Shaping a nanobody against a gamma-glutamylcyclotransferase family protein

The surface covered by this nanobody combines beta strands, neighbouring loops and short helical stretches. It belongs to a gamma-glutamylcyclotransferase family protein from Oceanospirillales, possibly one domain of a longer chain. All structures and binding effects described here come from computation, and none has been measured.

Target sequence: MEQLVFVYGSLRQGAHCHERMAGAHFLGFEQTPPIYAFYSLGLYPAAVEGGNQRLLGEIYRVNPLQLELLDQFERYPDLYQRSRIPSRYGHSWIYTMPRPPADGRLLGHGDWLLEI

Starting nanobody: QVQLQESGGGLVQAGGSLRLSCAASGTISSFDIMGWYRQAPGKERELVASILGEELITYADSVKGRFTISRDNAKNTVYLQMNSLKPEDTAVYYCAVLSFSRPGGTRVTKYWGQGTQVTVSS

Modelled complex:
């Protein structure tokens, strides 16, 4: 069963881990609802529920193996959790941290490419 | 290669408005992000606003509700309408284009304009 994943950080086109999305089907760009706090950890960001930011990102269709590999990359469920968000392409997974990262710098906007 | 030319800066009293323009030469794709950054004396350059395509817009929290970004694709031009200006908006405003080095690549090339000064007096 194929599912949708929203990527907003290092997996995006133009970001340094994007090759991990190879083989996944890009559907388009999207913004989340305005419910996140968005942090920089230097080499990658973290979204945490409970803020007011819309995150800009990309929607991909993935098969079960691709989703498992993304879970491993995100160290789900130990480091990141995942939840569903609405999108113009359907409901999509998003990876978020359960709490604000201790060493994170809070961003005043929601687009990781503007920081790198 | 992209070249950017800003215009529209100047001196304005607090509460006033200005409209910045940035014309791009060269090829801009639909995946390229166009936007505005600003830098005040003694501070780091910060995002003001960006637009991807025609409708995916990001604003910095400090300007939401006061500034509006828009894009005219026929003219390869991005605009920043700045309303309700405050002295803390005083900065050099830079136009930027963030472009992929190749489709599906892992790097972004940032192109910058020369900057245009905005000064808001109290």
């Amino acid at each position: 069963m194929e599912q949708l994943v929203f990527v907003y950080g290092s997996l995006r086109q133009g970001a340094h881990c994007h090759e991990r999305m190879a083989g996944a089907h890009f559907l388009g760009f999207e913004q989340t609802p305005p419910i996140y706090a968005f942090y920089s950890l230097g080499l990658y960001p973290a979204a945490v529920e409970g803020g007011n930011q819309r995150l800009l990102g990309e929607i991909y269709r993935v098969n079960p193996l691709q989703l498992e590999l993304l879970d491993q990359f995100e160290r789900y469920p130990d480091l990141y959790q995942r939840s569903r968000i609405p999108s113009r392409y359907g409901h999509s997974w998003i990876y978020t941290m359960p709490r604000p990262p201790a060493d994170g710098r809070l961003l005043g906007h929601g687009d990781w490419l503007l920081e790198i | 290669q992209v070249q950017l030319q800003e215009s529209g800066g100047g001196l304005v009293q607090a509460g006033g408005s200005l409209r910045l323009s940035c014309a791009a030469s060269g090829t801009i794709s639909s995946f390229d992000i166009m936007g505005w950054y600003r830098q005040a004396p003694g501070k780091e350059r910060e995002l003001v606003a960006s637009i991807l395509g025609e409708e995916l817009i990001t604003y910095a929290d400090s300007v939401k509700g006061r500034f509006t970004i828009s894009r005219d694709n026929a003219k390869n031009t991005v605009y920043l309408q700045m309303n309700s200006l405050k002295p803390e908006d005083t900065a050099v405003y830079y136009c930027a284009v963030l472009s992929f080095s190749r489709p599906g690549g892992t790097r972004v090339t940032k192109y910058w304009g020369q900057g245009t000064q905005v000064t808001v007096s109290s």

Numbering is sequential along each chain, with no antibody scheme applied. Mutated residues always belong to the binder, and the residues they contact belong to the target. Each design is built from the best design so far and compared with it.

1. Ile33→Thr changes a CDR1 residue that grazes target Asp111, Leu113 and Leu114, and Glu55→Asp shortens a CDR2 residue salt-bridged to Arg88. The design is predicted to bind more tightly, and both mutations carry forward. Thr33 has no steady contact, Asp55 keeps the bridge, and binder Leu56 now packs against Glu30. The shorter acid may hold the bridge with less flexibility, though neither mutation is tested alone.

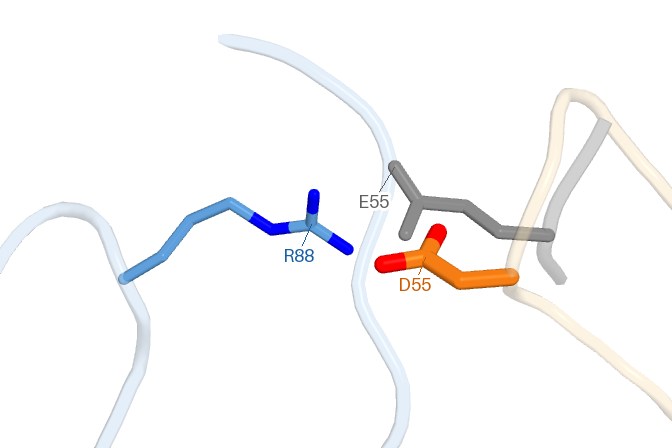
Glu55→Asp beside target Arg88, with the old side chain gray, the new one orange and target residues blue. The close-ups each come from a single predicted structure, whose polar contacts are dashed; the discussion ignores those that don't recur across predictions.

2. In CDR3, Lys110→Arg replaces a hydrogen-bond donor to the backbone of target Ile116. Computed binding stays about level, and the mutation is set aside. Arginine's broader head also reaches the Leu113 backbone, but binder Leu98 loses its packing on Leu114, so gain and loss may cancel.

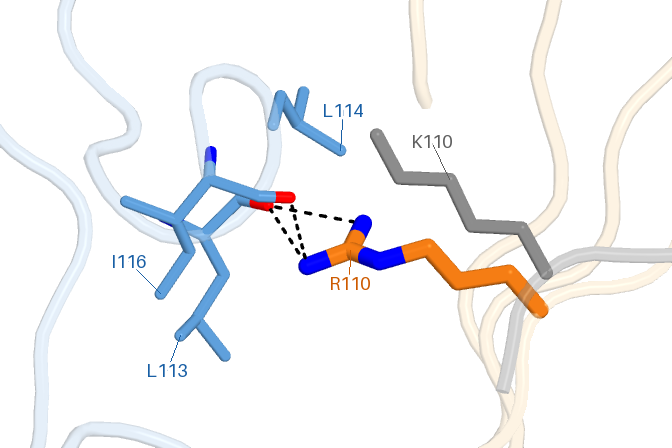
Lys110→Arg with target Leu113, Leu114 and Ile116.

3. Leu56→His and Thr58→Leu alter CDR2, and Val108→Thr alters CDR3. The binder's Leu56 lies against target Phe29, Glu30 and Leu56, its Thr58 against His109, and its Val108 against Gly14 and Leu113. Computed binding goes down sharply, and all are dropped. His56 adds a hydrogen bond to Arg88, but Leu58 shifts to Gly110 and Asp111, Thr108 loses Leu113, and binder Asp61 loses Gly108. Disturbed anchoring along that target loop may outweigh the new bond.

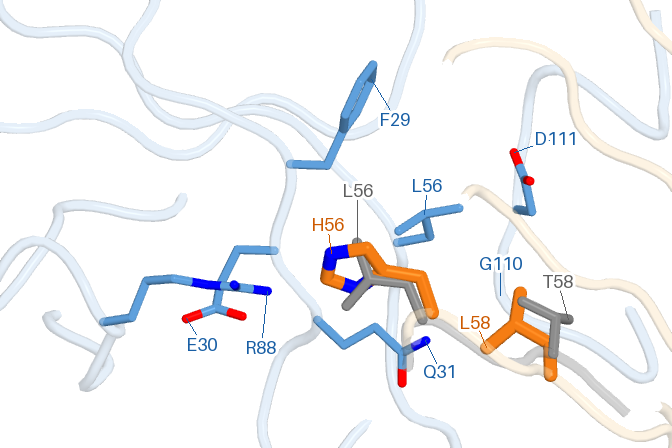
Leu56→His and Thr58→Leu near target Phe29, Arg88, Gly110 and Asp111.

4. Thr106→His enlarges a CDR3 residue that only brushes target Gly14, Ala15, His16 and His18. The mutation is predicted to be harmless, with no clear benefit, and is not kept. His106 packs on His18 and takes over binder Gly105's backbone hydrogen bond with Gly14, while binder Phe100 trades Gly14 for Phe29. The loop seems simply to exchange comparable contacts.

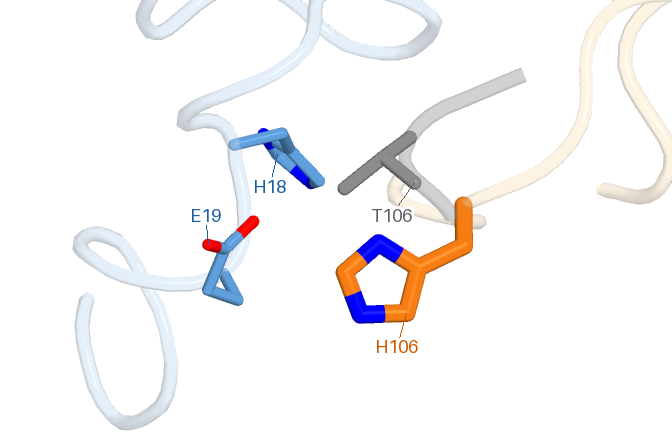
Thr106→His near target His18 and Glu19, with the old binder laid onto the new pose.

5. Leu56→His is now paired with Lys110→Leu, changing both the packing on target Phe29, Glu30 and Leu56 and the donor to Ile116's backbone. This design is predicted to bind much more weakly and is discarded. No reliable bound arrangement emerges, so contacts cannot explain the result, although a leucine side chain cannot supply lysine's hydrogen bond.

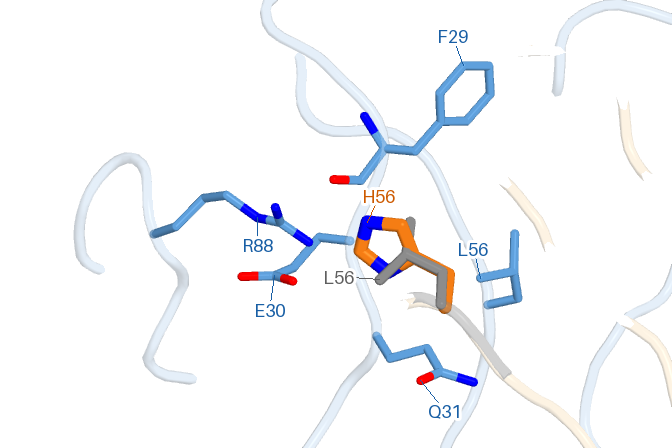
Leu56→His near target Phe29, Glu30 and Leu56, with the variant laid onto the earlier design's pose.

6. Leu56→Ile reshapes the same CDR2 contact, alongside Leu98→Trp and Arg107→Lys in CDR3. Leu98 rests on target Leu114, while Arg107 hardly meets Gly14. Together the mutations are predicted to be very harmful, and none is retained. The placement of the binder is again uncertain. Tryptophan may be too bulky here, but its effect cannot be separated from the others.

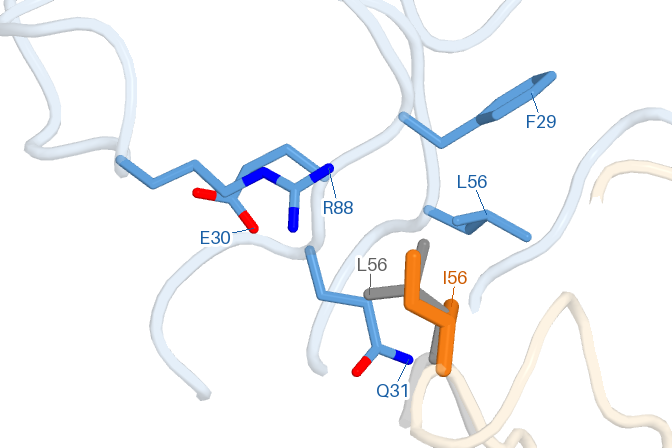
Leu56→Ile near target Phe29, Glu30, Gln31 and Leu56.

7. Leu52→Gly and Leu56→Ile change CDR2 residues that both press on target Phe29. Computed binding falls steeply, so both leucines stay. Gly52 makes no lasting contact, Ile56 swaps Glu30 for Gln31, and binder Glu54 takes the Arg88 bridge from Asp55. Glycine's flexibility and isoleucine's branching near the backbone may unsettle CDR2, and new CDR3 contacts with Gln13 and His18 do not compensate.

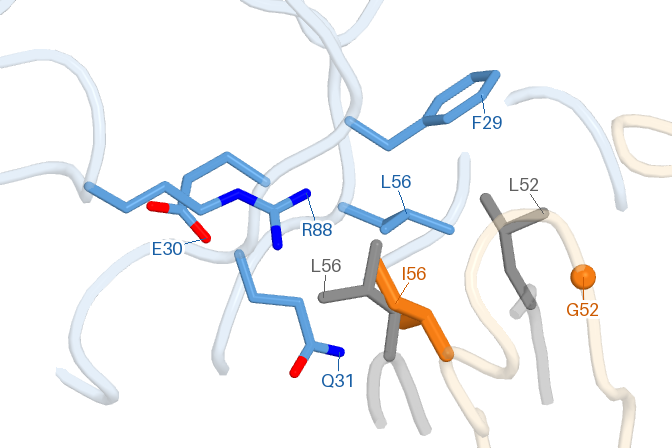
Leu52→Gly and Leu56→Ile near target Phe29, Gln31, Leu56 and Arg88.

8. Leu98→Pro puts a ring at the base of CDR3, where leucine touches target Leu114. The design is predicted to bind more weakly and is left behind. Proline still meets Leu114, but binder Gly105 loses its backbone hydrogen bond with Gly14. Proline's restricted backbone probably alters the course of the loop.

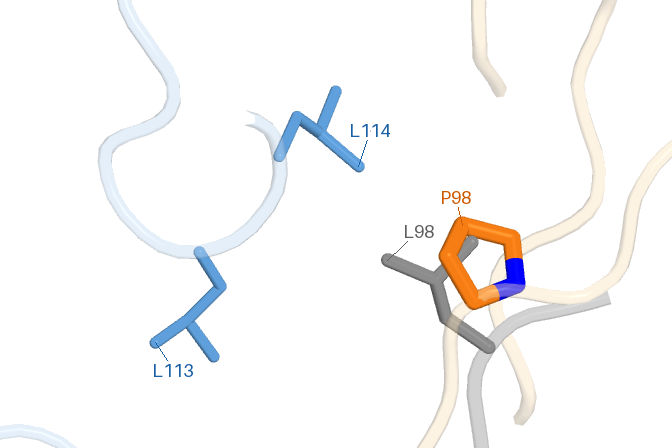
Leu98→Pro beside target Leu113 and Leu114.

9. Glu54→Pro changes a CDR2 residue with no stable contact, Thr106→Ser trims one that skims the Gly14 region, and Lys110→Arg revisits the donor to Ile116. Computed binding goes up, making this the best design so far. Arg110 bonds to the Leu113 backbone, and the backbones of binder Gly104 and Gly105 bond to Gln13. Binder Phe100 gains Phe29, while some contacts with Gly14 and Leu114 disappear. Arginine alone was neutral, so CDR2 stiffening by the noncontacting proline, or a resettled CDR3, may contribute.

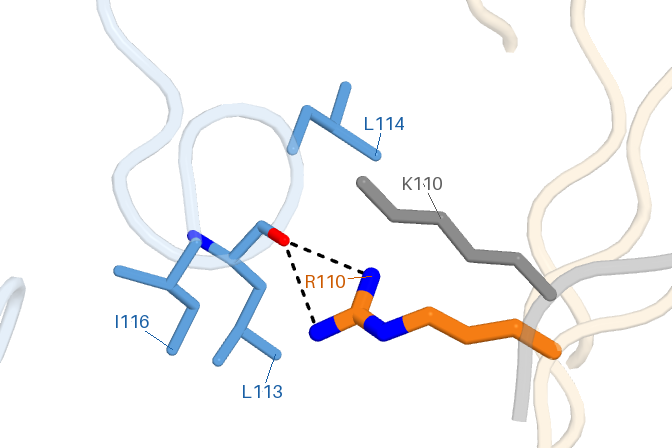
Lys110→Arg near target Leu113, Leu114 and Ile116.

10. Leu56→Phe, on its own, enlarges the side chain lying against target Phe29, Glu30, Gln31 and Leu56. It is predicted to be harmful and is rejected. The ring keeps those partners and reaches Arg88, but binder Phe31 loses Phe29. This patch may fit leucine's shape better, even though the ring touches more of it.

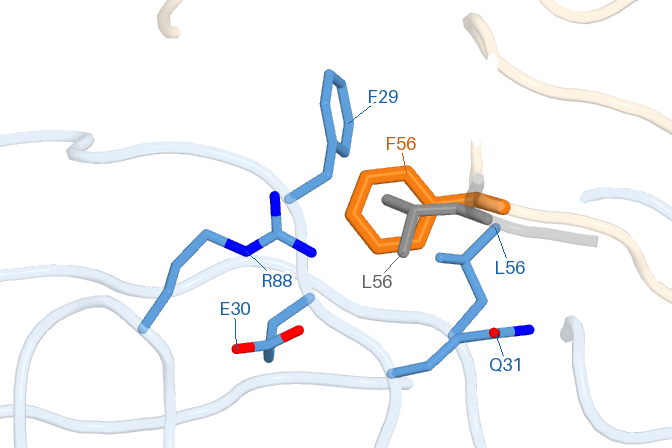
Leu56→Phe among target Phe29, Glu30, Gln31, Leu56 and Arg88.

11. Phe31→Ser removes the CDR1 ring that packs on target Phe29. Computed binding hardly moves, and phenylalanine stays. Serine only grazes Phe29, and binder Gly104 loses its bond to Gln13. The ring appears dispensable, perhaps because other binder residues also cover Phe29.

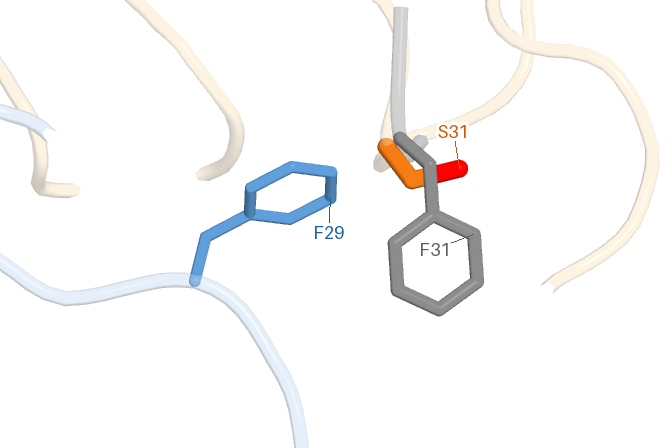
Phe31→Ser beside target Phe29.

12. Leu52→Gln makes another neighbour of target Phe29 polar. The mutation is predicted to be helpful and carries forward. Glutamine still packs on the ring, and binder Leu98 regains Leu114. Its methylene groups may preserve the packing while its amide tolerates water at the interface edge.

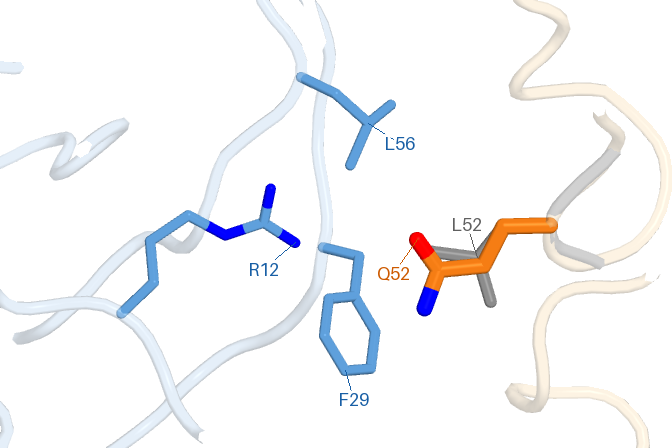
Leu52→Gln near target Arg12, Phe29 and Leu56.

13. Phe31→Met and Leu56→Phe change residues touching target Phe29, while Tyr59→Trp enlarges a CDR2 residue barely reaching Gly108 and His109. Much weaker binding is predicted, and the set is abandoned. The new side chains keep their partners, with Phe56 adding Arg88. However, binder Tyr37 loses its bond to Leu114, Asp55 its salt bridge, and Pro103 its packing on Phe26. Added bulk may shift the binder, consistent with the earlier cost of Phe56 alone.

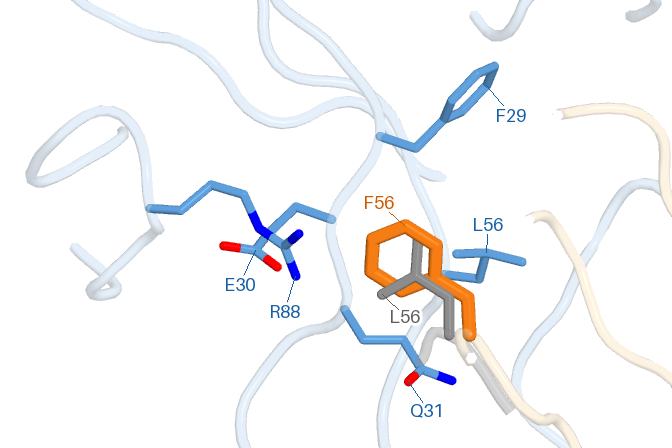
Leu56→Phe near target Phe29, Glu30, Gln31, Leu56 and Arg88.

14. Gln52→Leu and Ser106→Thr restore starting residues, where glutamine packs on target Phe29 and serine lightly touches Gln13, Gly14 and His18. Computed binding goes down, so the reversals are dropped. Leu52 keeps Phe29 and Thr106 packs on His18, but binder Val108 loses Gln13. The result fits the earlier advantage of Gln52, leaving serine's share uncertain.

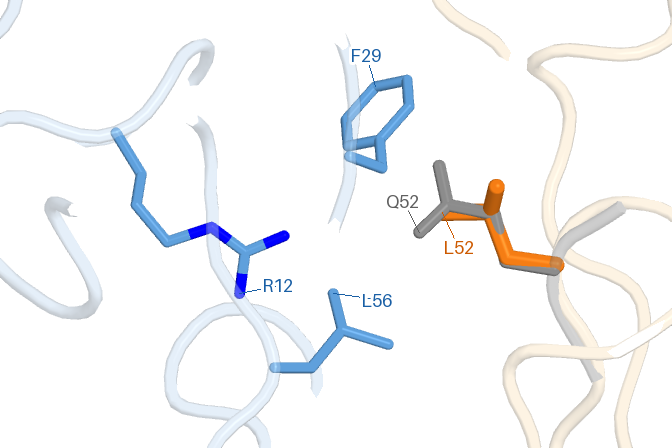
Gln52→Leu near target Arg12, Phe29 and Leu56.

15. Ser50→Asn enlarges a CDR2 residue in faint contact with target Leu114. This design is predicted to bind far more weakly, and serine remains. Asparagine only brushes Asp111 and Leu114, yet binder Tyr37 and Leu98 lose their hold on Leu114, and binder Thr58 leaves His109 for Gln31. There is probably little room here, so a larger side chain displaces neighbouring contacts.

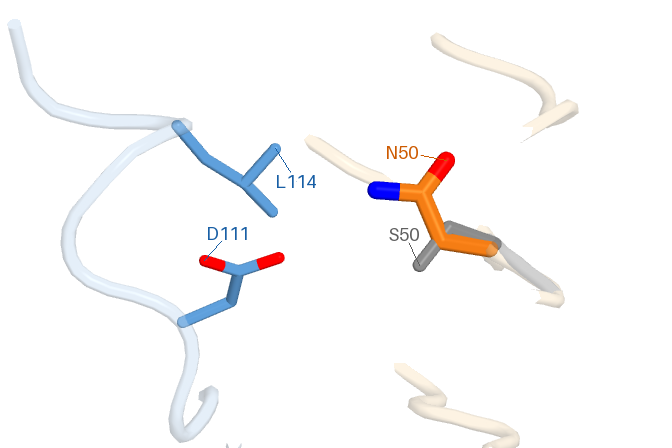
Ser50→Asn beside target Asp111 and Leu114.

16. Phe31→Ser again removes the ring from target Phe29, now with Gln52 in the binder. Computed binding goes up, and serine is adopted. Ser31 scarcely touches Phe29, while binder Ser106 gains a backbone hydrogen bond with Gly14. Since this mutation was neutral before, its benefit seems to depend on its neighbours, perhaps through room for CDR3 to settle.

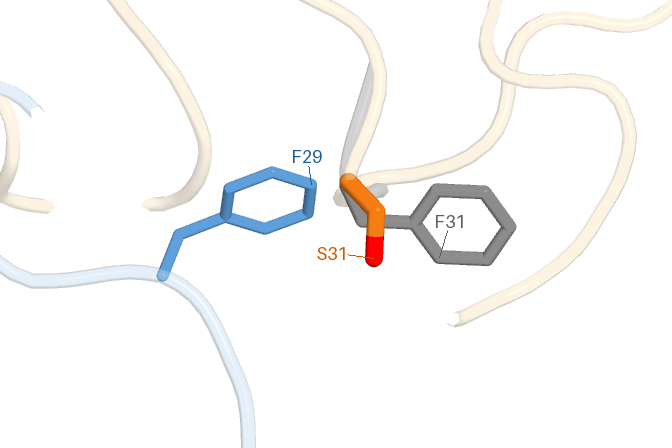
Phe31→Ser next to target Phe29.

17. Val108→Leu lengthens the CDR3 side chain resting on target Gln13 and Gly14. The mutation is predicted to be harmful and is not adopted. Leucine only skims Gly14 and Leu113, while binder Phe100 loses Leu113 and Pro103 loses Phe26. Compact, nonpolar valine probably seats the loop better.

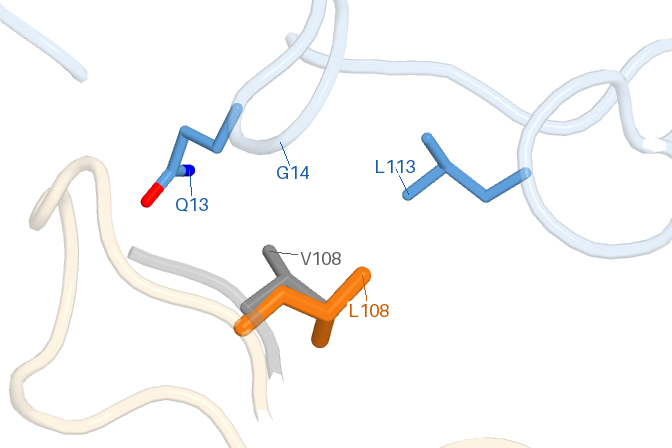
Val108→Leu near target Gln13, Gly14 and Leu113.

18. Ser31→Tyr and Ser50→Lys enlarge residues that lightly touch target Phe29 and Leu114, respectively, and Asp55→Glu lengthens the partner of Arg88. Computed binding drops heavily, and none is kept. No dependable pose is available to interpret. Crowding by Lys50 would agree with the Asn50 result, but remains an inference.

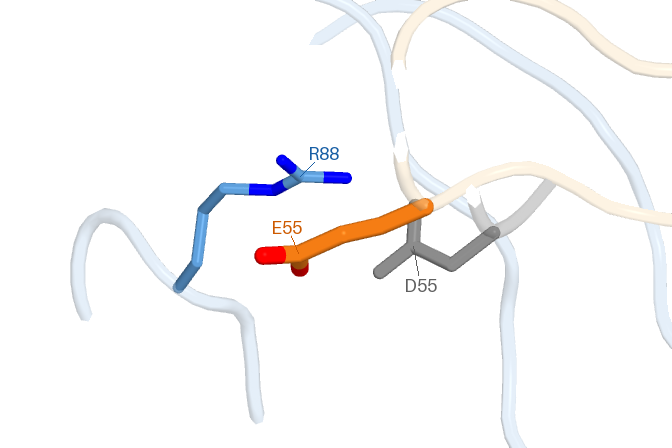
Asp55→Glu beside target Arg88.

Design 16 is the best overall, with a confidently modelled interface and much tighter predicted binding than the starting nanobody. It carries Phe31→Ser, Ile33→Thr, Leu52→Gln, Glu54→Pro, Glu55→Asp, Thr106→Ser and Lys110→Arg.

Final nanobody: QVQLQESGGGLVQAGGSLRLSCAASGTISSSDTMGWYRQAPGKERELVASIQGPDLITYADSVKGRFTISRDNAKNTVYLQMNSLKPEDTAVYYCAVLSFSRPGGSRVTRYWGQGTQVTVSS

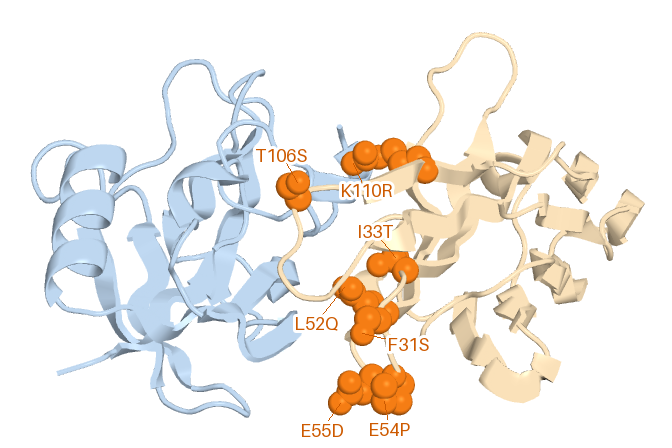
The whole final complex, with the target pale blue, the binder pale orange and side chains that differ from the start as orange spheres.

Around target Phe29, the predictions favor moderate bulk: binder Leu56, Gln52 and Phe100 provide packing, with a small serine at position 31. Nearby, binder Asp55 supplies a negative charge for Arg88, and the Ile57 backbone bonds to Gln31.

Around target Leu114, they favor binder Tyr37 as a hydrogen-bond donor, nonpolar Leu47 and Leu98, and a small Ser50. Binder Thr58 and Asp61 hold target His109, Gly108 and Gln53, while Arg110 bonds to the Leu113 backbone. Target Gln13, Gly14 and His18 are met largely by the CDR3 backbone at Gly104, Gly105 and Ser106, with compact Val108 alongside.

The predictions argue against enlarging binder positions 50 and 108, placing proline at 98, or replacing Leu56, although only phenylalanine was tested there alone. On this surface, they favor side chains that leave neighbouring contacts intact over ones that merely reach farther.